# Redesigning a nanobody against KhpA

The target is the bacterial RNA-binding protein KhpA.

Target sequence: MLKELVEYIAKSLVDKPEDVQVTEVEGEQTSVLELKVAKEDLGKVIGKQGRTARAMRTILSAASTKARKRSVLEILE

Starting nanobody, numbered sequentially along the chain: QVQLQESGGGLVQAGGSLRLSCAASGSISSTGILTWYRQAPGKQREWVATMVARDKTFYASSVEGRFTLSRDNAKNTVYLQMNSLKPEDTAVYYCNLLQDGDEYWGQGTQVTVSS

Modelled complex:
């Protein structure tokens, strides 16, 4: 559910939604969601002054609170 | 510039229903992402639901099947229909819009569910 949430948010923001990839990597205390987008779309998922990335991280953090495991979003360059 | 106004909160008995509205002062973009959060006193803010502008909706497991997002584009308004309400749904409900690289928050509306 968190992976799909990030996928659809990213797809709505970018010019090449077919290039959006989200991978979930489970750790002991942290679950990492790795987001890849086309190089030319990086600015669209990061946003001005990082505002878009911050908003996505806020949604992810709030959505993951019930799991008692920290979820983090990594935007891969 | 967008301003958000929540409405529709109130007192309701358990098992009842409420419909919250989040009205935007300008157009909600096709790429706009609208999220409802809630916060009860002494607790952390909890994610409730998100609508991605392509009509994709996502719900927290605690509300799935009971809450439904909908949108009226002519009124620039997103609704949260809350059915089968429980006392644990009591909280201040906030809407949030991420649009064009900017984030907007409403002031919140109180929902109180009595047993």
């Amino acid at each position: 559910m968190l992976k799909e949430l990030v996928e659809y948010i990213a797809k709505s923001l970018v010019d090449k939604p077919e290039d959006v990839q989200v991978t979930e990597v489970e750790g002991e205390q942290t679950s990492v969601l790795e987001l890849k987008v086309a190089k030319e779309d990086l600015g669209k998922v990061i946003g001005k002054q990082g505002r878009t990335a911050r908003a996505m991280r806020t949604i992810l953090s709030a959505a993951s609170t019930k799991a008692r495991k920290r979820s983090v979003l990594e935007i891969l360059e | 510039q967008v301003q958000l106004q929540e409405s529709g909160g109130g007192l309701v008995q358990a098992g009842g229903s409420l419909r919250l509205s989040c009205a935007a002062s300008g157009s909600i973009s096709s790429t706009g992402i609208l999220t409802w959060y809630r916060q009860a006193p002494g607790k952390q803010r909890e994610w409730v639901a998100t609508m991605v502008a392509r009509d994709k909706t996502f719900y927290a497991s605690s509300v799935e099947g009971r809450f439904t997002l909908s949108r009226d584009n002519a009124k620039n308004t997103v609704y949260l229909q809350m059915n089968s309400l429980k006392p644990e749904d009591t909280a201040v409900y906030y809407c949030n819009l991420l649009q064009d690289g900017d984030e907007y928050w409403g002031q919140g509306t109180q929902v109180t569910v009595s047993s």

Every structure and outcome here is a computational prediction, and none has been tested by experiment.

## CDR3 and the flanks of CDR1 and CDR2

Step 1. Once L98->R is made in CDR3, the binder is predicted to grip the target far more loosely than the starting design does. L98 rests against target T52 and A55, small helical residues that offer a leucine some nonpolar surface. With arginine there, no reliable bound pose emerges. A long, charged side chain probably fits this patch poorly, and nearby target R51 may repel it. The starting design remains the current lead.

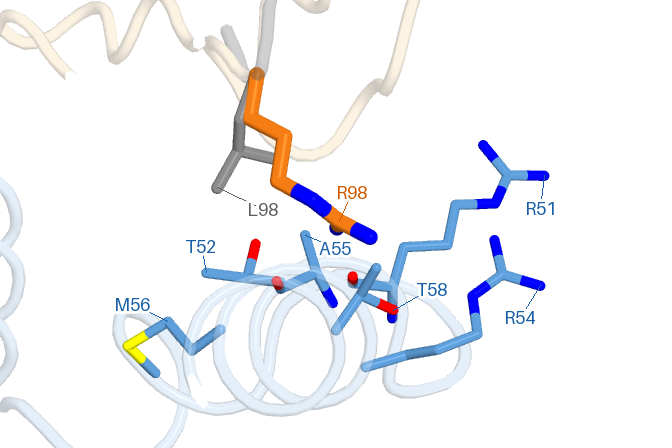
Binder edit L98->R is laid onto the earlier pose, with the old side chain gray, the new one orange and target residues, including R51, T52 and A55, blue. Each close-up shows one of several predicted models, with close polar atoms joined by dashes; the discussion ignores those that don't recur across predictions.

Step 2. The thing to know about T35->M with R54->N is that the pair leaves the predicted interaction about as it was. Binder T35 only grazes target I59, whereas the longer methionine packs against it. Binder R54 brushes target K11, and N54 has no stable partner. Elsewhere, binder A53 and G101 gain backbone hydrogen bonds to target S12 and K48, respectively, while binder F58 loses touch with target E4. The new contacts bring no net benefit, and neither edit is kept.

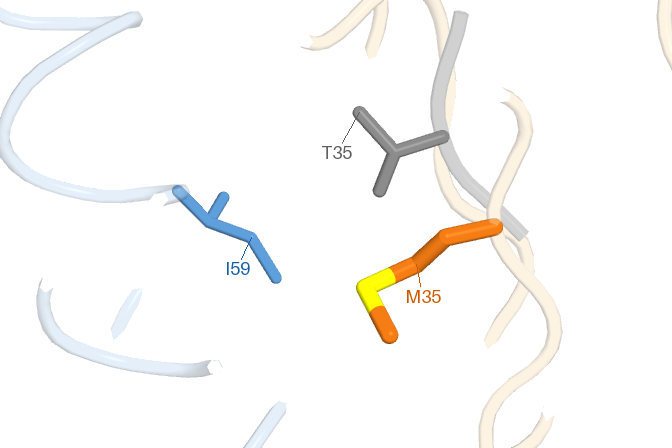
Binder edit T35->M is shown beside target I59.

Step 3. D55->T is evaluated for its effect on binding, and the predicted call is neutral. Neither side chain holds a steady contact with the target, so removing this CDR2 charge seems to matter little in the starting design. The current lead is unchanged.

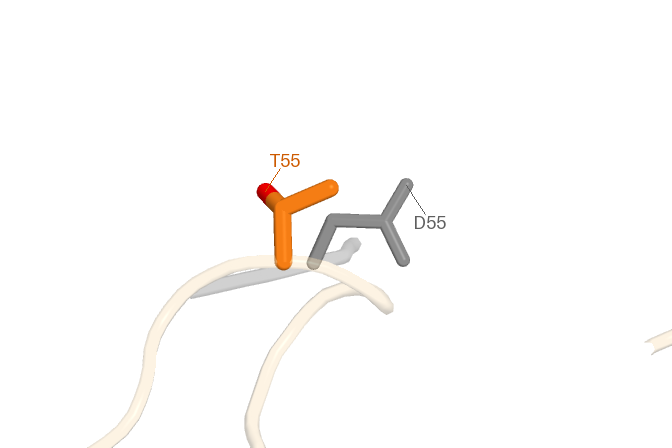
Binder edit D55->T is shown with no target residue close enough to draw.

## The CDR2 aromatic patch and the loop edges

Step 4. Following F58->I and E103->F, predicted affinity falls far below that of the current lead. Binder F58 lies across target E4, L5 and Y8, while binder E103 just reaches target R54 and A55. The variant cannot be placed on the target with confidence. A branched isoleucine may cover the helix less well than a flat ring, but the bulky F103 could also be responsible. Both edits are dropped.

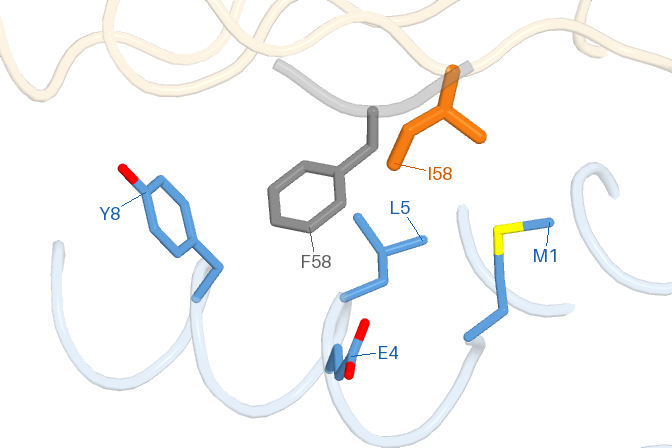
Binder edit F58->I is shown with target M1, E4, L5 and Y8.

Step 5. Once T31->D and F58->L are made, the binder is expected to hold the target more loosely than the current lead does. Binder T31 lightly touches target S12 beforehand, and the pose afterward is too uncertain to assign contacts. Leucine, like isoleucine, keeps binder position 58 hydrophobic but removes the ring beside target Y8. This suggests that the ring matters, although the new charge at position 31 clouds the inference. Neither edit is kept.

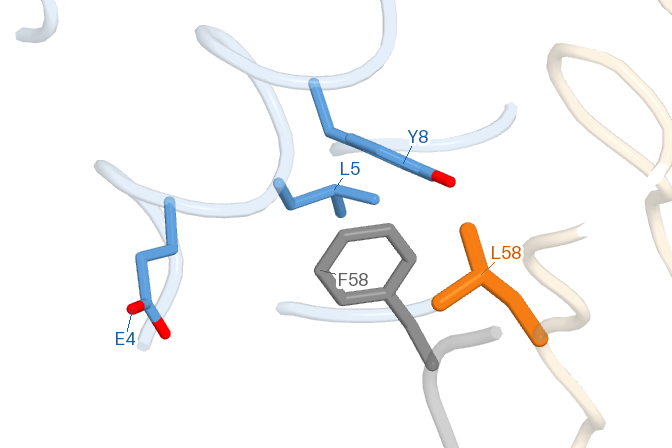
Binder edit F58->L is shown with target E4, L5 and Y8.

Step 6. The point about G32->A with E103->D is that the pair strengthens the predicted interaction. Binder position 32 has no lasting target contact before or after. At position 103, the shorter aspartate still grazes target A55 but no longer reaches target R54. These contacts do not explain the gain. Alanine may stiffen CDR1, or the shorter acid may sit more comfortably beside the helix. Both edits enter the current lead.

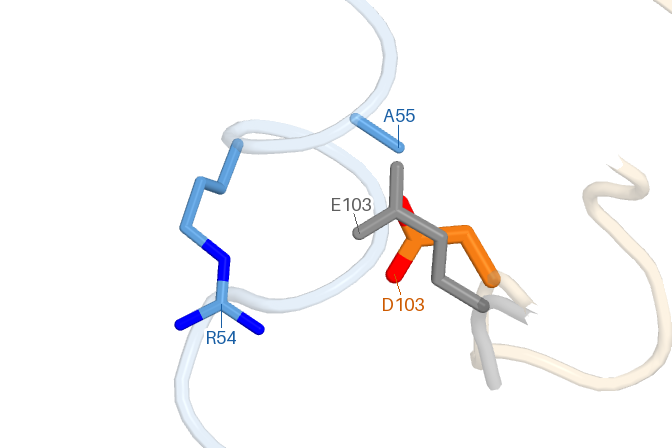
Binder edit E103->D is shown with target R54 and A55.

Step 7. R54->N and D55->T are evaluated together, and the predicted effect on binding is favorable. Binder position 54 has no steady partner in either form, but T55 now packs against target Y8, and binder F58 extends its reach to target M1. Threonine's methyl group plausibly suits an aromatic neighbor better than a carboxylate does. Yet D55->T alone is neutral in step 3, so the gain may depend on N54 or on the edits from step 6. Both edits are carried forward.

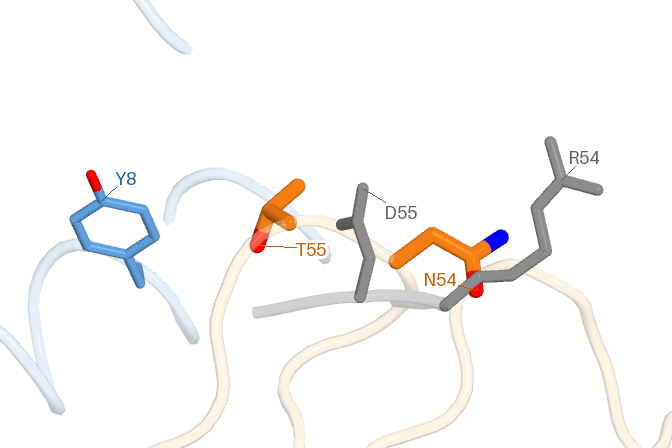
Binder edits D55->T and R54->N are shown with target Y8, the old binder laid onto the new pose.

## CDR3 against target R51, T52 and A55

Step 8. Following Y59->N and D102->Y, predicted affinity decreases relative to the current lead. Binder position 59 skims target M1 either way. D102, however, forms a salt bridge with target R51, and the uncharged tyrosine can only lean on that arginine. Packing is also lost between binder Y37 and target T58, binder W47 and target I59, and binder L98 and target T52. The missing charge pair is a likely cause, though the edits are not tested separately. Both are discarded.

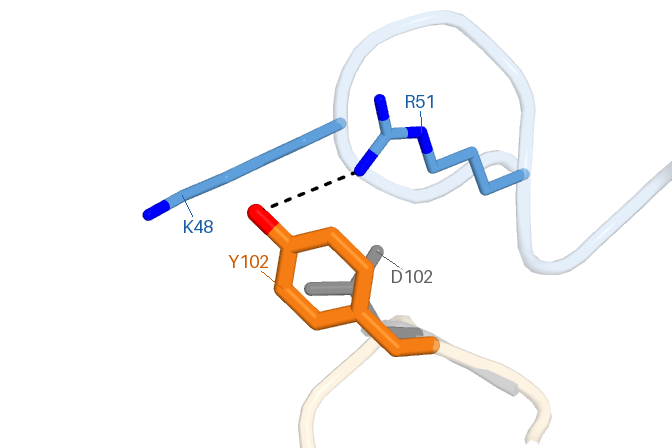
Binder edit D102->Y is shown with target K48 and R51.

Step 9. Once L98->Y is made, the modelled grip is far looser than that of the current lead. Tyrosine preserves the packing against target T52 and A55 and adds hydrogen bonds to the side chain and backbone of T52. In the binder's framework, however, Y37 loses target T58 and I59, and Q44 loses target T65. The larger ring may shift the whole binder, buying local bonds at the cost of packing elsewhere. L98 stays.

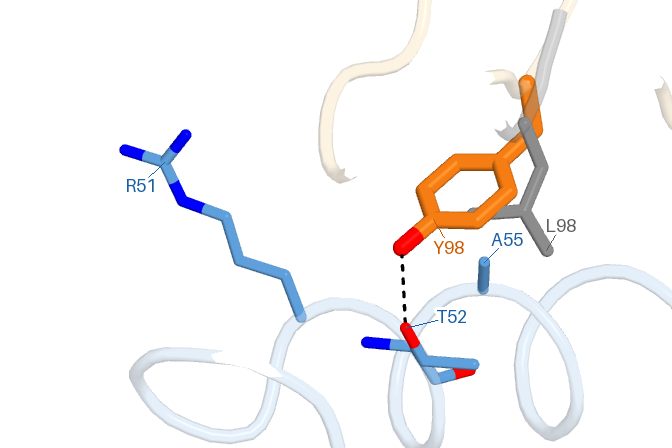
Binder edit L98->Y is shown with target R51, T52 and A55.

Step 10. The thing to know about T50->N with D102->L is that the pair greatly weakens the predicted interaction. In the current lead, T50 sits against target L5 and D102 pairs with target R51. The variant has no dependable pose. Asparagine brings a polar amide to a nonpolar contact, and leucine cannot form a salt bridge, so either edit could do harm. Neither is retained.

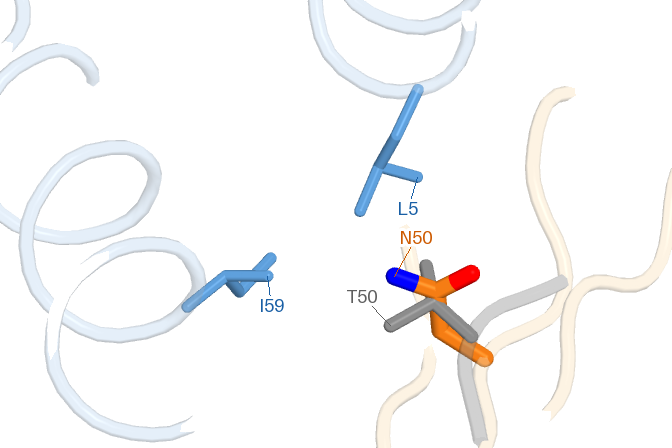
Binder edit T50->N is laid onto the earlier pose beside target L5 and I59.

## The surface around target Y8 and I9

Step 11. I33->V and D103->E are assessed together, and the predicted call is strongly unfavorable. Binder position 33 contacts target I9 with either side chain. D103 packs against target A55 in the current lead, whereas the longer glutamate hardly touches it. Binder Y37 loses target I59 and binder Q44 loses target T65, although a close approach of like charges, binder R38 and target K66, also disappears. This step alone cannot apportion the loss, and the current lead stands.

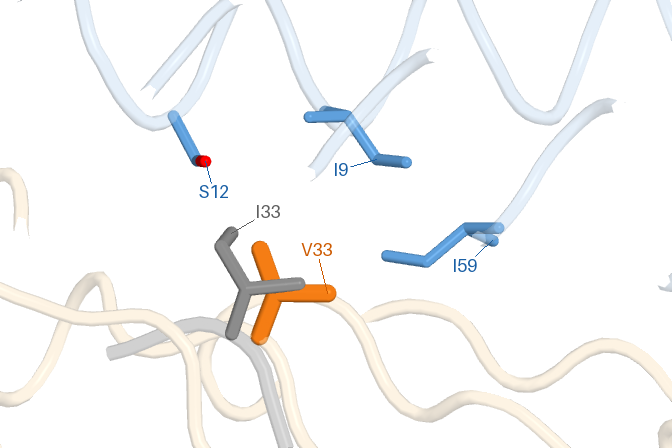
Binder edit I33->V is shown with target I9, S12 and I59.

Step 12. Following V52->M and K56->F, computed affinity drops sharply from that of the current lead. Binder V52 nestles against target Y8 and I9, while binder K56 lies along Y8 and forms a salt bridge with target E4. No convincing complex is found for the variant. Phenylalanine gives up the charge pair, and methionine may be too long for the space that valine fills. Both edits are dropped.

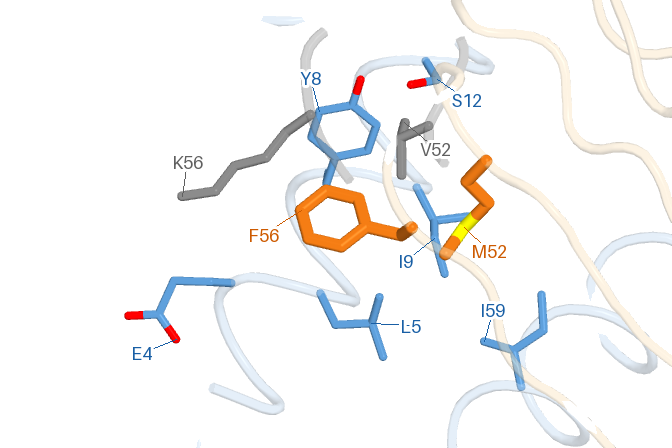
Binder edits V52->M and K56->F are shown with target residues including E4, Y8 and I9.

Step 13. Once V52->Y and G101->Q are made, the binder is predicted to hold on far more weakly than the current lead. Binder G101 lightly touches target R51 and T52 beforehand, and the variant's placement is uncertain. Tyrosine may crowd target Y8 and I9, as methionine may in step 12, but replacing a flexible glycine could also distort CDR3. Neither edit is kept.

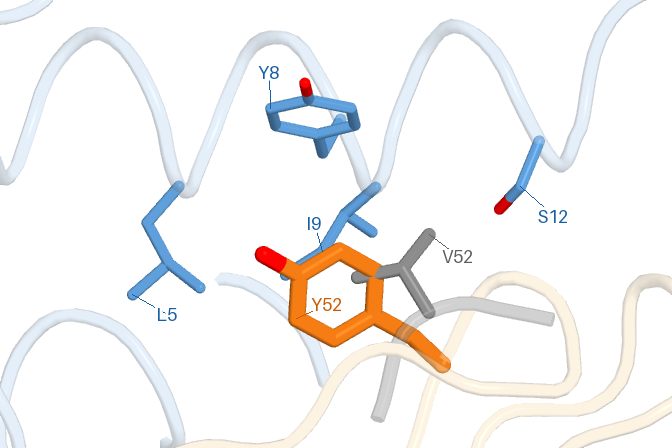
Binder edit V52->Y is shown with target L5, Y8, I9 and S12.

Step 14. The point about I33->V on its own is that it greatly strengthens the predicted interaction. Valine is one carbon smaller than isoleucine and still packs against target I9. Binder Y37 gains a hydrogen bond to the backbone of target I59, while binder Q44 loses target T65. The smaller side chain may let the binder settle more closely. Step 11 differs from this variant only by D103->E, which identifies the longer acid as the source of that loss. V33 joins the current lead.

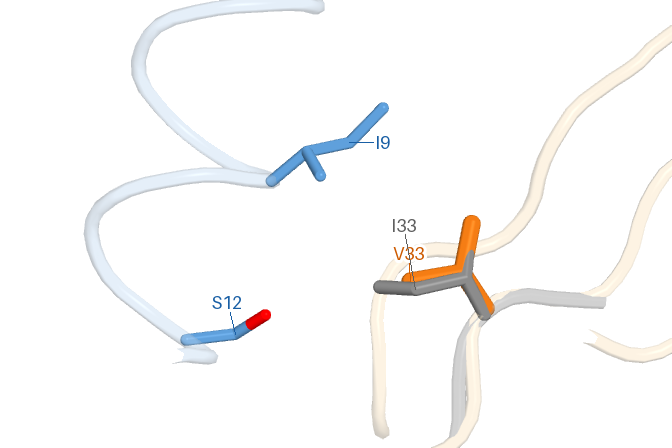
Binder edit I33->V is shown with target I9 and S12.

Step 15. V33->I with V52->A is evaluated, and the predicted effect on binding is strongly unfavorable. Binder I33 still meets target I9, and binder A52 still meets target Y8 and I9. Binder A53 gains a backbone hydrogen bond to target S12, but binder Y37 loses both its packing and its hydrogen bond with target I59, and binder R45 loses a backbone hydrogen bond to target T65. Reversing step 14 could account for the decline, so the effect of alanine remains unresolved. The current lead keeps both valines.

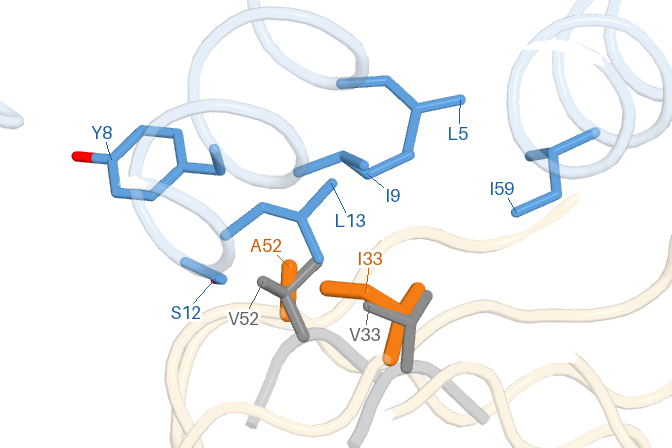
Binder edits V52->A and V33->I are shown with target residues including Y8, I9, S12 and I59.

## CDR2 beside target S12 and M1

Step 16. Following A53->S and Y59->R, predicted affinity stays near that of the current lead. Binder position 53 only brushes target S12, with or without a hydroxyl. Binder Y59 grazes target M1, and arginine finds no steady partner. Such marginal contacts appear to contribute little, and the edits are not adopted.

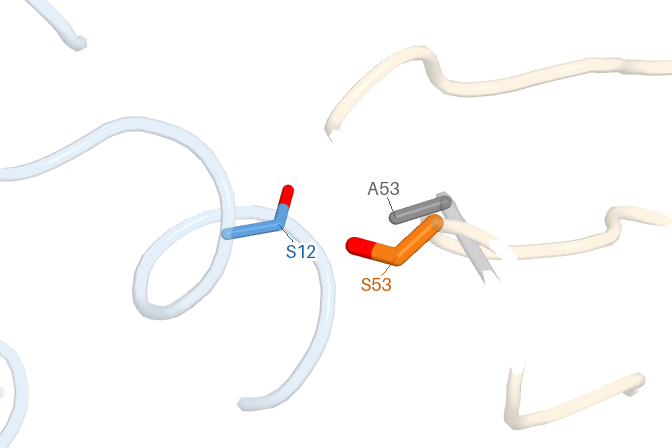
Binder edit A53->S is shown beside target S12.

Step 17. Once T35->F and F58->Y are made, the binder is expected to grip far more loosely than the current lead. Binder T35 just reaches target I59, and binder F58 covers target M1, E4, L5 and Y8. The variant yields no trustworthy pose. A rigid ring at position 35 may not fit where the flexible methionine of step 2 does, or the new hydroxyl at position 58 may be hard to bury. Both edits are discarded.

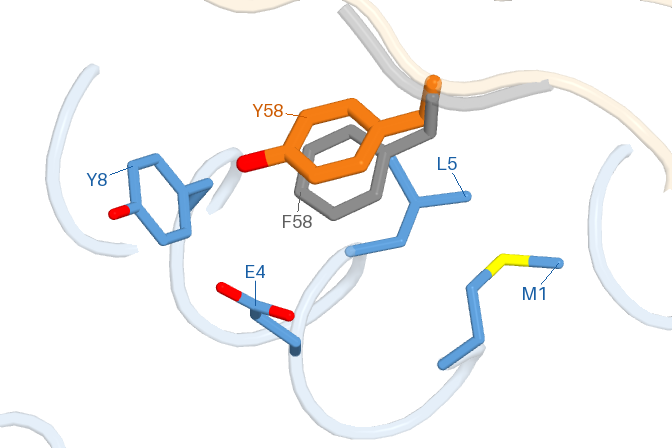
Binder edit F58->Y is laid onto the earlier pose beside target M1, E4, L5 and Y8.

## The whole interface

The best design is the one from step 14. It carries G32->A, I33->V, R54->N, D55->T and E103->D, and is predicted to bind far better than the starting nanobody.

Final sequence: QVQLQESGGGLVQAGGSLRLSCAASGSISSTAVLTWYRQAPGKQREWVATMVANTKTFYASSVEGRFTLSRDNAKNTVYLQMNSLKPEDTAVYYCNLLQDGDDYWGQGTQVTVSS

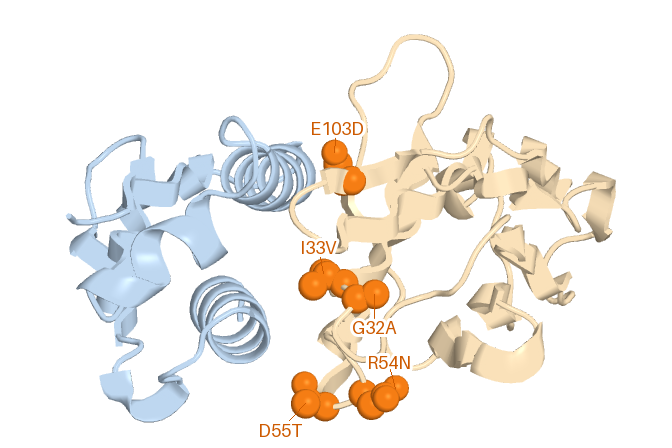
The final complex is shown with the target pale blue, the binder pale orange and the side chains that differ from the start as orange spheres.

The predictions favor compact side chains against the target helix bearing L5, Y8 and I9. Binder V33, T50, V52 and T55 supply them, with the clearest evidence for valine over isoleucine at position 33. Beside them, F58 provides a flat, nonpolar ring. Every variant that replaces F58 or enlarges V52 fares worse, although each also carries another edit.

Along the target helix running from R51 to T65, the predictions favor a medium-sized hydrophobic residue at binder position 98, where leucine far outperforms arginine and tyrosine, and the short acid aspartate at position 103. The binder's framework residues Y37, W47 and W105 together cover target T58, I59, A62 and A63. They are never edited, but lost Y37 contacts accompany several declines.

Around this core, the favored design pairs binder K56, D102 and E46 with the oppositely charged target E4, R51 and K66, respectively, and bonds to target K48 through the backbone of binder D100 and G101. The predictions argue for keeping those pairings, and against adding bulk at positions 33, 52, 98 and 103 or gaining a local hydrogen bond at the expense of framework packing.